User: The target is a DUF4886 domain-containing protein from Verrucomicrobiota.

Target sequence: MHFPKILFFFLYLTITTFSFGEKILFIGNSYTSQCSRSIIDLFKNESPDWELTFHTKGGKDLAYHLADPTTKPMILSQKWDFVVLQEQSQKSGLGGKFSQGFRDAVNSFSTMIRKNGSTPCLYLTWGRKAGDKKNPKVYPDFQTMQKKIAYAYLEAGKESRARILPVGLAYSKIKQQDQALFESLYKRDGSHPSEIGSYIVSSVFWGGLTGKDPRNIKWRGGIEHPKAFRLRQVASASLQELRVN

Starting minibinder: MVPVGTLVILLDKNGDWFIIITIYDDGTIKIRYFRINDDDKAEELEERTIKDKELARRLRALARAKSE

This is the structural model for those sequences.
């Protein structure tokens, strides 16, 4: 086989162009911001070209962000590859006007995000460890709360054509396999994520956003090898479950 | 360099004119000036880059406080 040296030389020169990573904007509250260190560190180690920007407000829902005059500027400030939307932990699955408000906000954001050339993504969150004592009839336990949240996010994702990051499905899988590991996903309040919870979040995000298998993540975030590997297996399984369903 | 904080400064009430300040982990600060054009798209009018670790630390703290 013969090929001219000039062709190889030109191909070699054109291959030296810079490769840029993807740009992600996160919009949410403490369920996003309290995981941000784990998300940043995982991406630094596994996809260092990717740029992460966080736009969060403690305790607030997506309707707050939609009405906030700083949010549209953030979305329009550049062509994000992905914009990840996170609803307040209780609202999405409550039903009635609360679930409708969630869907309306997702649809409004998704229209704006797509018009700007970006891909909308939904951060499917987890149910609180013992359900929600402020809404005990709707959310009596984790299983019921997680089912309602998952249903709400999956329906909103279908309607808006948003990609789903199925963190709450990963939480369910962990509970089915190991109750002690499941409990370790939460801080003492039974709501916010521990270091272990943040690791499953960042693993699902990396897999769902990059399209790569979370089982191949090498960064462990200070978690011992067997536990970190199990969490990555669950992250991979949650993404595969989403593809089958 | 990695973004570690962002500030949005509105120059009018509707957000048609605004500044984005991005703070990076190496002390780099990018200041980008925007307007929303007639097609409802953001047009970047100017960009200024400063490297100042102390200013970056203070701006990062402000961005953190605003997100709380």
């Amino acid at each position: 086989m013969h090929f001219p040296k000039i062709l190889f030389f030109f191909l070699y020169l054109t291959i030296t162009t810079f490769s840029f990573g993807e740009k992600i904007l996160f919009i949410g509250n403490s369920y996003t911001s309290q995981c941000s260190r784990s998300i940043i560190d995982l991406f630094k180690n596994e996809s260092p070209d990717w740029e992460l920007t966080f736009h969060t407000k403690g305790g607030k829902d997506l309707a707050y962000h939609l009405a906030d005059p700083t949010t549209k500027p953030m979305i329009l400030s550049q062509k994000w590859d992905f914009v990840v939307l996170q609803e307040q932990s209780q609202k999405s699955g409550l039903g009635g006007k609360f679930s409708q408000g969630f869907r309306d906000a997702v649809n409004s954001f998704s229209t704006m995000i797509r018009k700007n050339g970006s891909t909308p993504c939904l951060y499917l969150t987890w149910g609180r460890k013992a359900g929600d004592k402020k809404n005990p009839k709707v959310y009596p336990d984790f299983q019921t709360m997680q089912k309602k949240i998952a249903y709400a996010y999956l329906e909103a994702g279908k309607e808006s054509r948003a990609r789903i990051l199925p963190v709450g499905l990963a939480y369910s899988k962990i509970k089915q396999q190991d109750q002690a590991l499941f409990e370790s996903l939460y801080k003492r309040d039974g709501s916010h994520p521990s270091e272990i919870g943040s690791y499953i979040v960042s693993s699902v995000f990396w897999g769902g956003l990059t399209g790569k298998d979370p089982r191949n993540i090498k960064w462990r975030g200070g978690i011992e090898h067997p536990k970190a590997f199990r969490l990555r297996q669950v992250a991979s399984a949650s993404l595969q479950e989403l593809r089958v369903n | 360099m990695v973004p570690v904080g962002t500030l949005v400064i509105l120059l009018d009430k509707n957000g048609d004119w605004f500044i984005i300040i991005t703070i990076y982990d190496d002390g780099t600060i990018k200041i980008r000036y925007f307007r929303i054009n007639d097609d409802d798209k953001a047009e970047e009018l100017e960009e200024r880059t400063i490297k100042d670790k102390e200013l970056a630390r203070r701006l990062r703290a402000l961005a953190r406080a605003k997100s709380e």

All structures and outcomes here come from comparing computed predictions, not from measurement.

The first step puts aspartate in place of the binder's Ser67, a helix residue sharing a backbone hydrogen bond with target Gly58. Does it improve binding, or is it a liability?

Model: It's a severe predicted liability, so the starting design remains the reference, our best so far. No reliable complex emerges, perhaps because a larger, charged group fits poorly where the backbones meet.

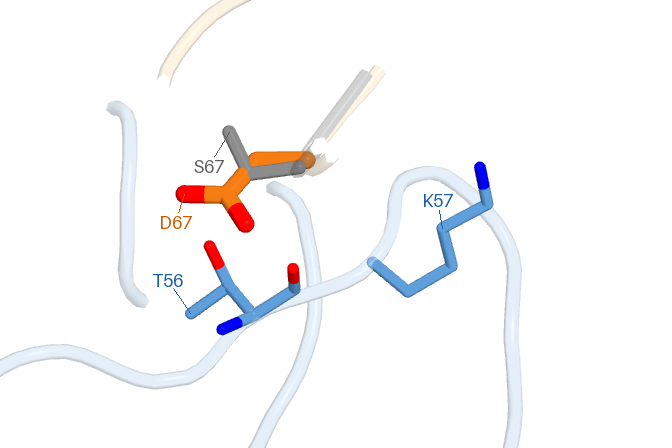
Aspartate (orange) in place of Ser67 (gray), with target Thr56 and Lys57 (blue). Dashes in these pictures mark polar contacts in a single prediction; a bond that most other predictions lack is treated as absent in the text.

User: Arg32, on the binder's third strand, hydrogen-bonds to the backbone of target Ser77. Where does an aspartate replacement land relative to the reference?

Model: Far below it, with no dependable docking predicted. Aspartate probably lacks the reach and hydrogen-bond donors this contact requires.

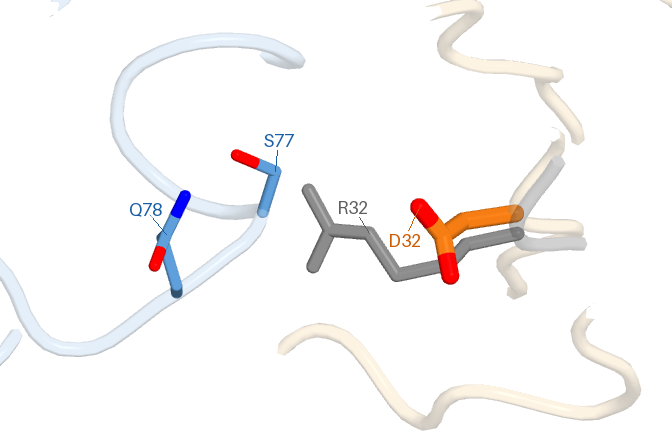
Aspartate in place of Arg32, with target Ser77 and Gln78.

User: Binder loop residue Asp25 forms a salt bridge with target Lys44. With proline in its place, do we lose affinity?

Model: Yes, predicted affinity falls. Proline makes no lasting contact, and binder Leu10 leaves target Thr70, although binder Val2 meets target Ile40. Losing the charge pair may explain the drop.

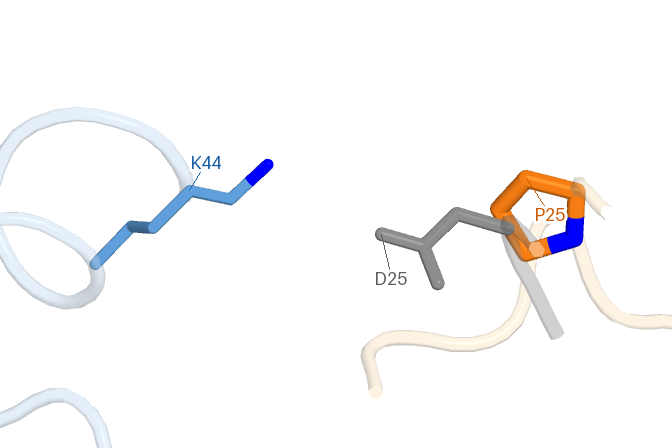
Proline in place of Asp25, with target Lys44.

User: Lysine in place of Ile36, which grazes target Leu76 from the third strand: good idea or bad?

Model: Good idea: predicted affinity rises, and this becomes the reference. Lys36 rests against Leu76, so its long hydrocarbon stem may improve packing. That apparently outweighs two pairings of like charges, Lys36 near target Lys72 and binder Arg60 near target Arg37.

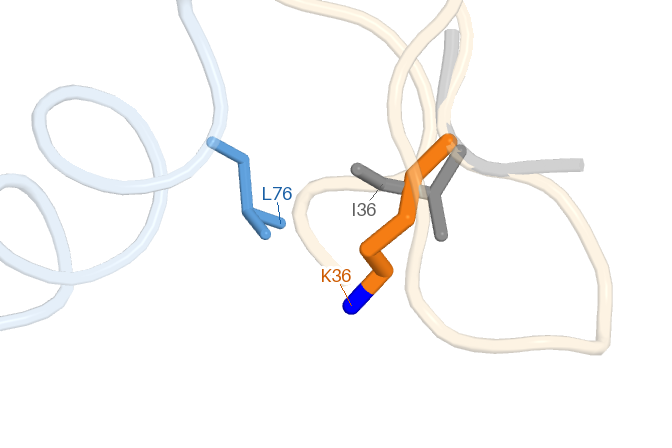
Lysine in place of Ile36, with target Leu76.

User: Phe18, on the binder's second strand, lies against target Pro73. Predict how a methionine replacement affects complex formation.

Model: It is predicted to be strongly disfavoured, with no trustworthy placement of the binder. Aromatic rings stack well on proline, which a flexible methionine may be unable to mimic.

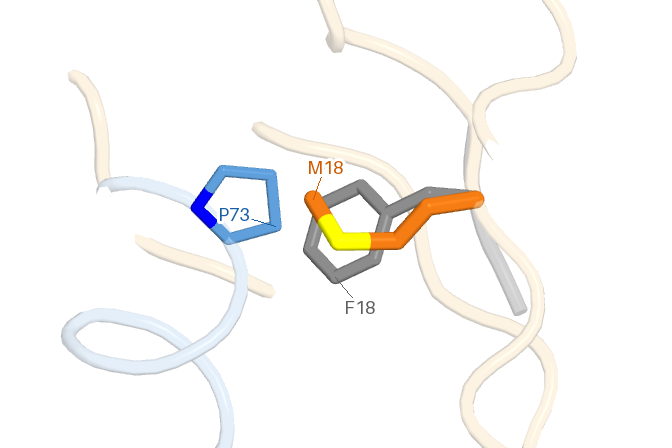
Methionine in place of Phe18, overlaid on the earlier pose, with target Pro73.

User: Does tyrosine in place of Arg32, which bonds to target Ser77's backbone, strengthen the binder's hold?

Model: No, predicted binding gets much weaker, and the docking is uncertain. Tyrosine can donate a hydrogen bond, so arginine's flexible reach or positive charge may matter too.

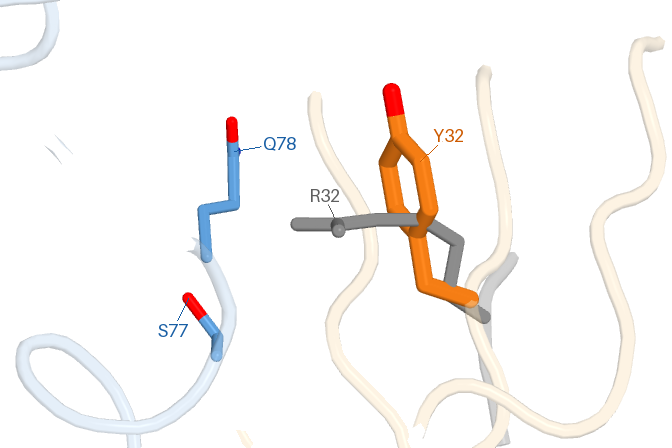
Tyrosine in place of Arg32, with target Ser77 and Gln78.

User: Binder loop residue Asp16 has no persistent target contact. Is arginine there an improvement or a liability?

Model: A major liability in the prediction, which finds no convincing complex. The contacts don't explain why.

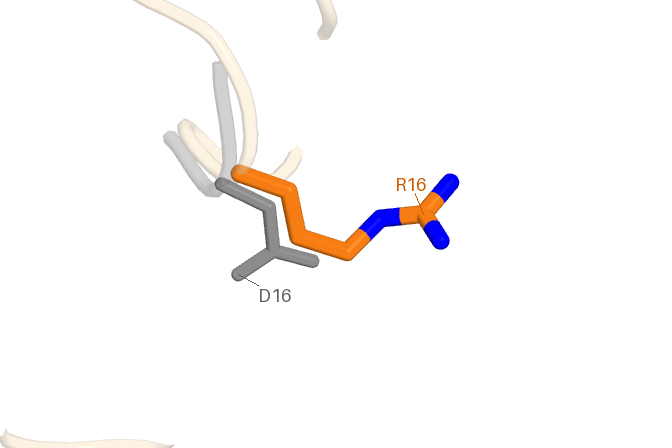
Arginine in place of Asp16, overlaid on the earlier pose, with no target residue near enough to draw.

User: Neighbouring Gly15 also lacks a stable contact. Where does its replacement by alanine land?

Model: Above the reference in predicted binding, so it is carried forward with Lys36. Ala15 brushes target Pro69 and Pro73, binder Leu10 regains target Thr70, lost when Lys36 came in, and Lys36 no longer sits near target Lys72. The methyl group may add packing or steady the loop.

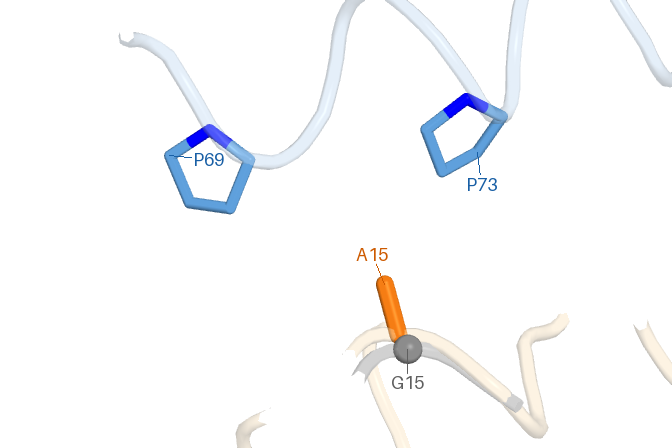
Alanine in place of Gly15, with target Pro69 and Pro73.

User: On this new reference, do we lose affinity with methionine in place of Phe18, the partner of target Pro73?

Model: Yes, predicted affinity again falls sharply, without a reliable bound arrangement. That supports a need for the ring.

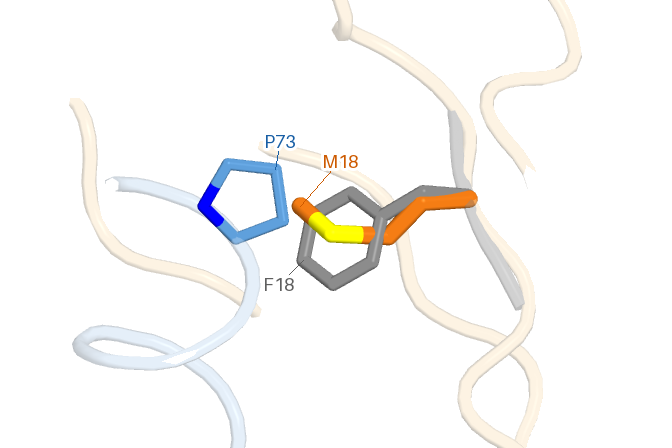
Methionine in place of Phe18, superimposed on the earlier pose, with target Pro73.

User: Valine in place of Phe34, which leans on target Ser77 from the third strand: good idea or bad?

Model: Bad idea; predicted binding drops steeply, and the binder's position is unresolved. Valine suits strands but is probably too short to cover Ser77.

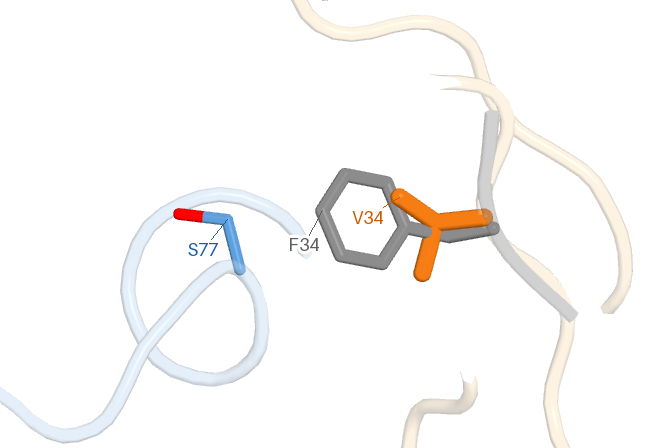
Valine in place of Phe34, overlaid on the earlier pose, with target Ser77.

User: Leu10, on the binder's first strand, touches target Pro69 and Thr70. Predict the outcome of phenylalanine there.

Model: Complex formation is predicted to be heavily disfavoured, with no credible docking. The rigid ring may be too bulky for the space leucine fills.

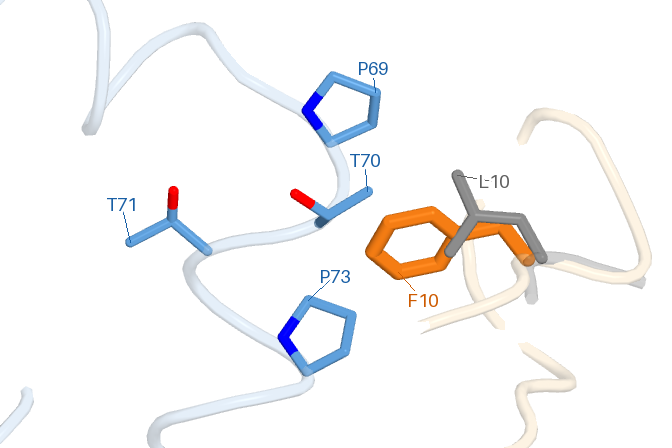
Phenylalanine in place of Leu10, overlaid on the earlier pose, with target Pro69, Thr70, Thr71 and Pro73.

User: Does threonine in place of Ser67, the backbone partner of target Gly58, strengthen the hold?

Model: No, modelled binding gets weaker. The backbone hydrogen bond survives, so the contacts give no clear cause, though threonine's branch may crowd the site or suit the helix less.

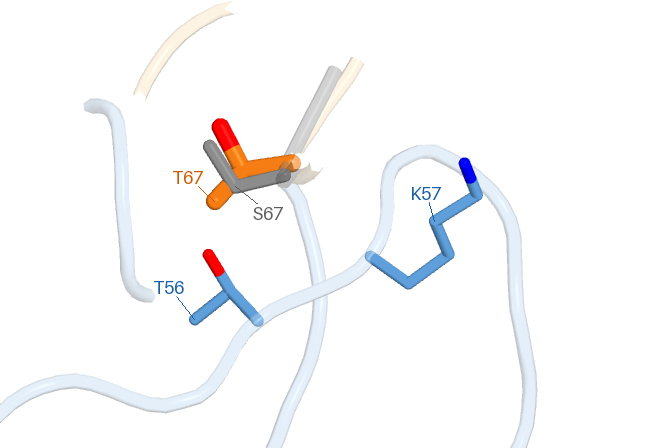
Threonine in place of Ser67, with target Thr56 and Lys57.

User: This step puts isoleucine in place of Pro3, a loop residue resting on target Glu51. Improvement or liability?

Model: It greatly improves predicted binding and joins the reference. Ile3 still rests on Glu51, while binder Asp39 loses a salt bridge with target Lys115. Those contacts don't explain the gain; a freer backbone or better packing along the target's strand might.

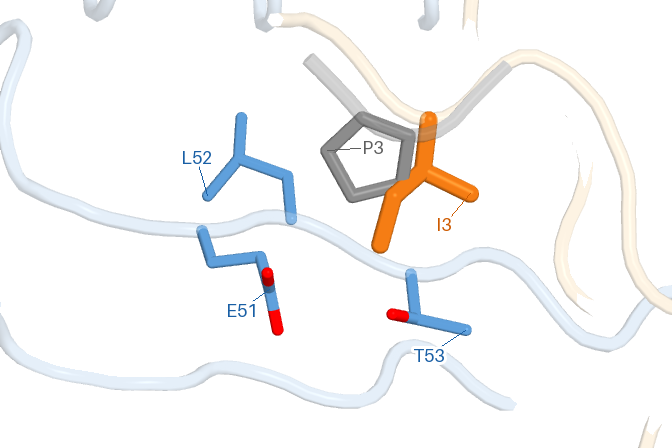
Isoleucine in place of Pro3, with target Glu51, Leu52 and Thr53.

User: Where does serine in place of Phe34, which covers target Ser77, land relative to the reference?

Model: Far below it, with no well-defined complex predicted. As with valine, the likely cost is losing the ring's broad packing surface.

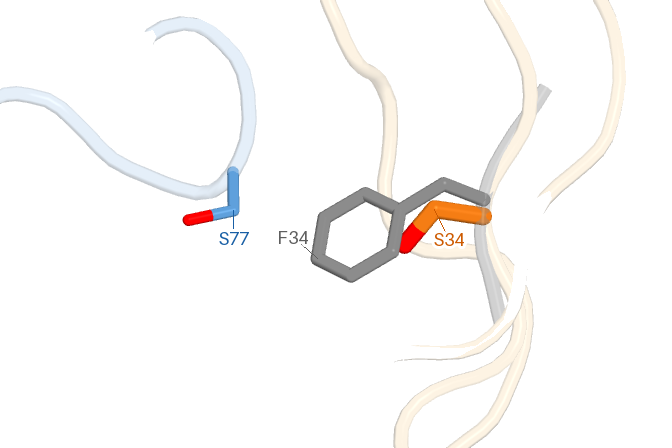
Serine in place of Phe34, overlaid on the earlier pose, with target Ser77.

User: With alanine in place of Ser67, whose backbone bonds to target Gly58, do we lose affinity?

Model: No, predicted affinity is about the same, and the reference keeps serine. The backbone bond persists. Taken with aspartate and threonine, this suggests that small size matters more than the hydroxyl.

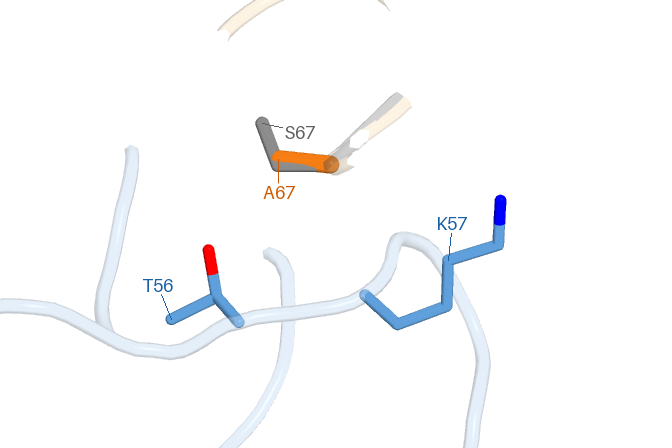
Alanine in place of Ser67, with target Thr56 and Lys57.

User: Tyrosine in place of Leu10, which now touches just Pro69 on the target: good idea or bad?

Model: Bad idea; computed binding plunges, and no dependable placement is found. Like phenylalanine, tyrosine probably overfills this spot.

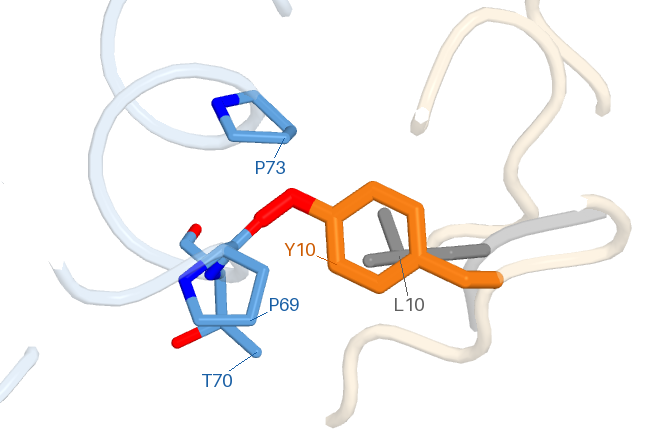
Tyrosine in place of Leu10, with target Pro69, Thr70 and Pro73.

User: Binder loop residue Asp39 hydrogen-bonds through its backbone to target Lys115. Predict the outcome of an alanine replacement.

Model: It is predicted to leave complex formation essentially unaffected, so aspartate stays. Ala39 makes the same backbone bond, which suggests the acidic side chain adds little.

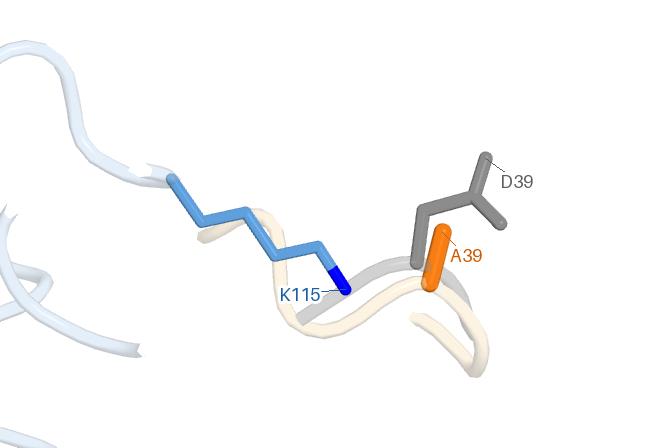
Alanine in place of Asp39, with target Lys115.

User: Which design comes out best overall?

Model: The one with isoleucine in place of Pro3, alanine in place of Gly15 and lysine in place of Ile36. Its interface is modelled with confidence, and its predicted binding is far better than the starting design's.

Final sequence: MVIVGTLVILLDKNADWFIIITIYDDGTIKIRYFRKNDDDKAEELEERTIKDKELARRLRALARAKSE

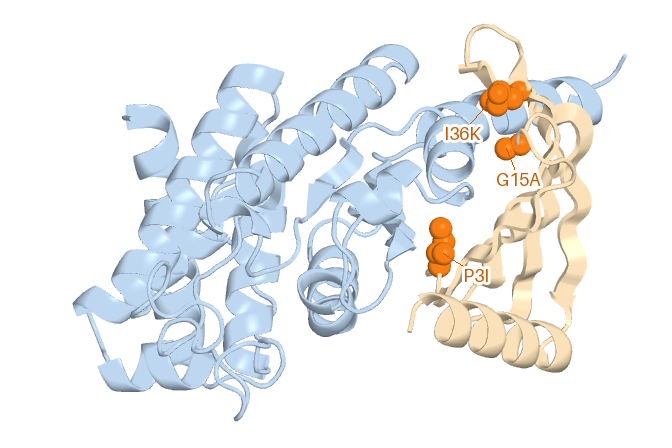
The final complex, with the target pale blue, the binder pale orange and the changed side chains as orange spheres.

User: What does this target want from a binder?

Model: The predictions favour strands laid across the target's largely helical stretch from Pro69 to Ser77. On the binder, that means a medium aliphatic side chain at Leu10, aromatic rings at Phe18 and Phe34, and a long, positive hydrogen-bond donor at Arg32. Around these, they favour isoleucine at position 3 against target Glu51, alanine at 15 beside the target's prolines, lysine at 36 on target Leu76, and aspartate at 25 paired with target Lys44.

Binder positions 39 and 67 bond through their backbones and both accept alanine, though 67 appears to need a small residue. The predictions argue against aromatics at 10, removing either ring, aspartate or tyrosine at 32, proline at 25, and arginine at 16, even though Asp16 makes no steady contact with the target.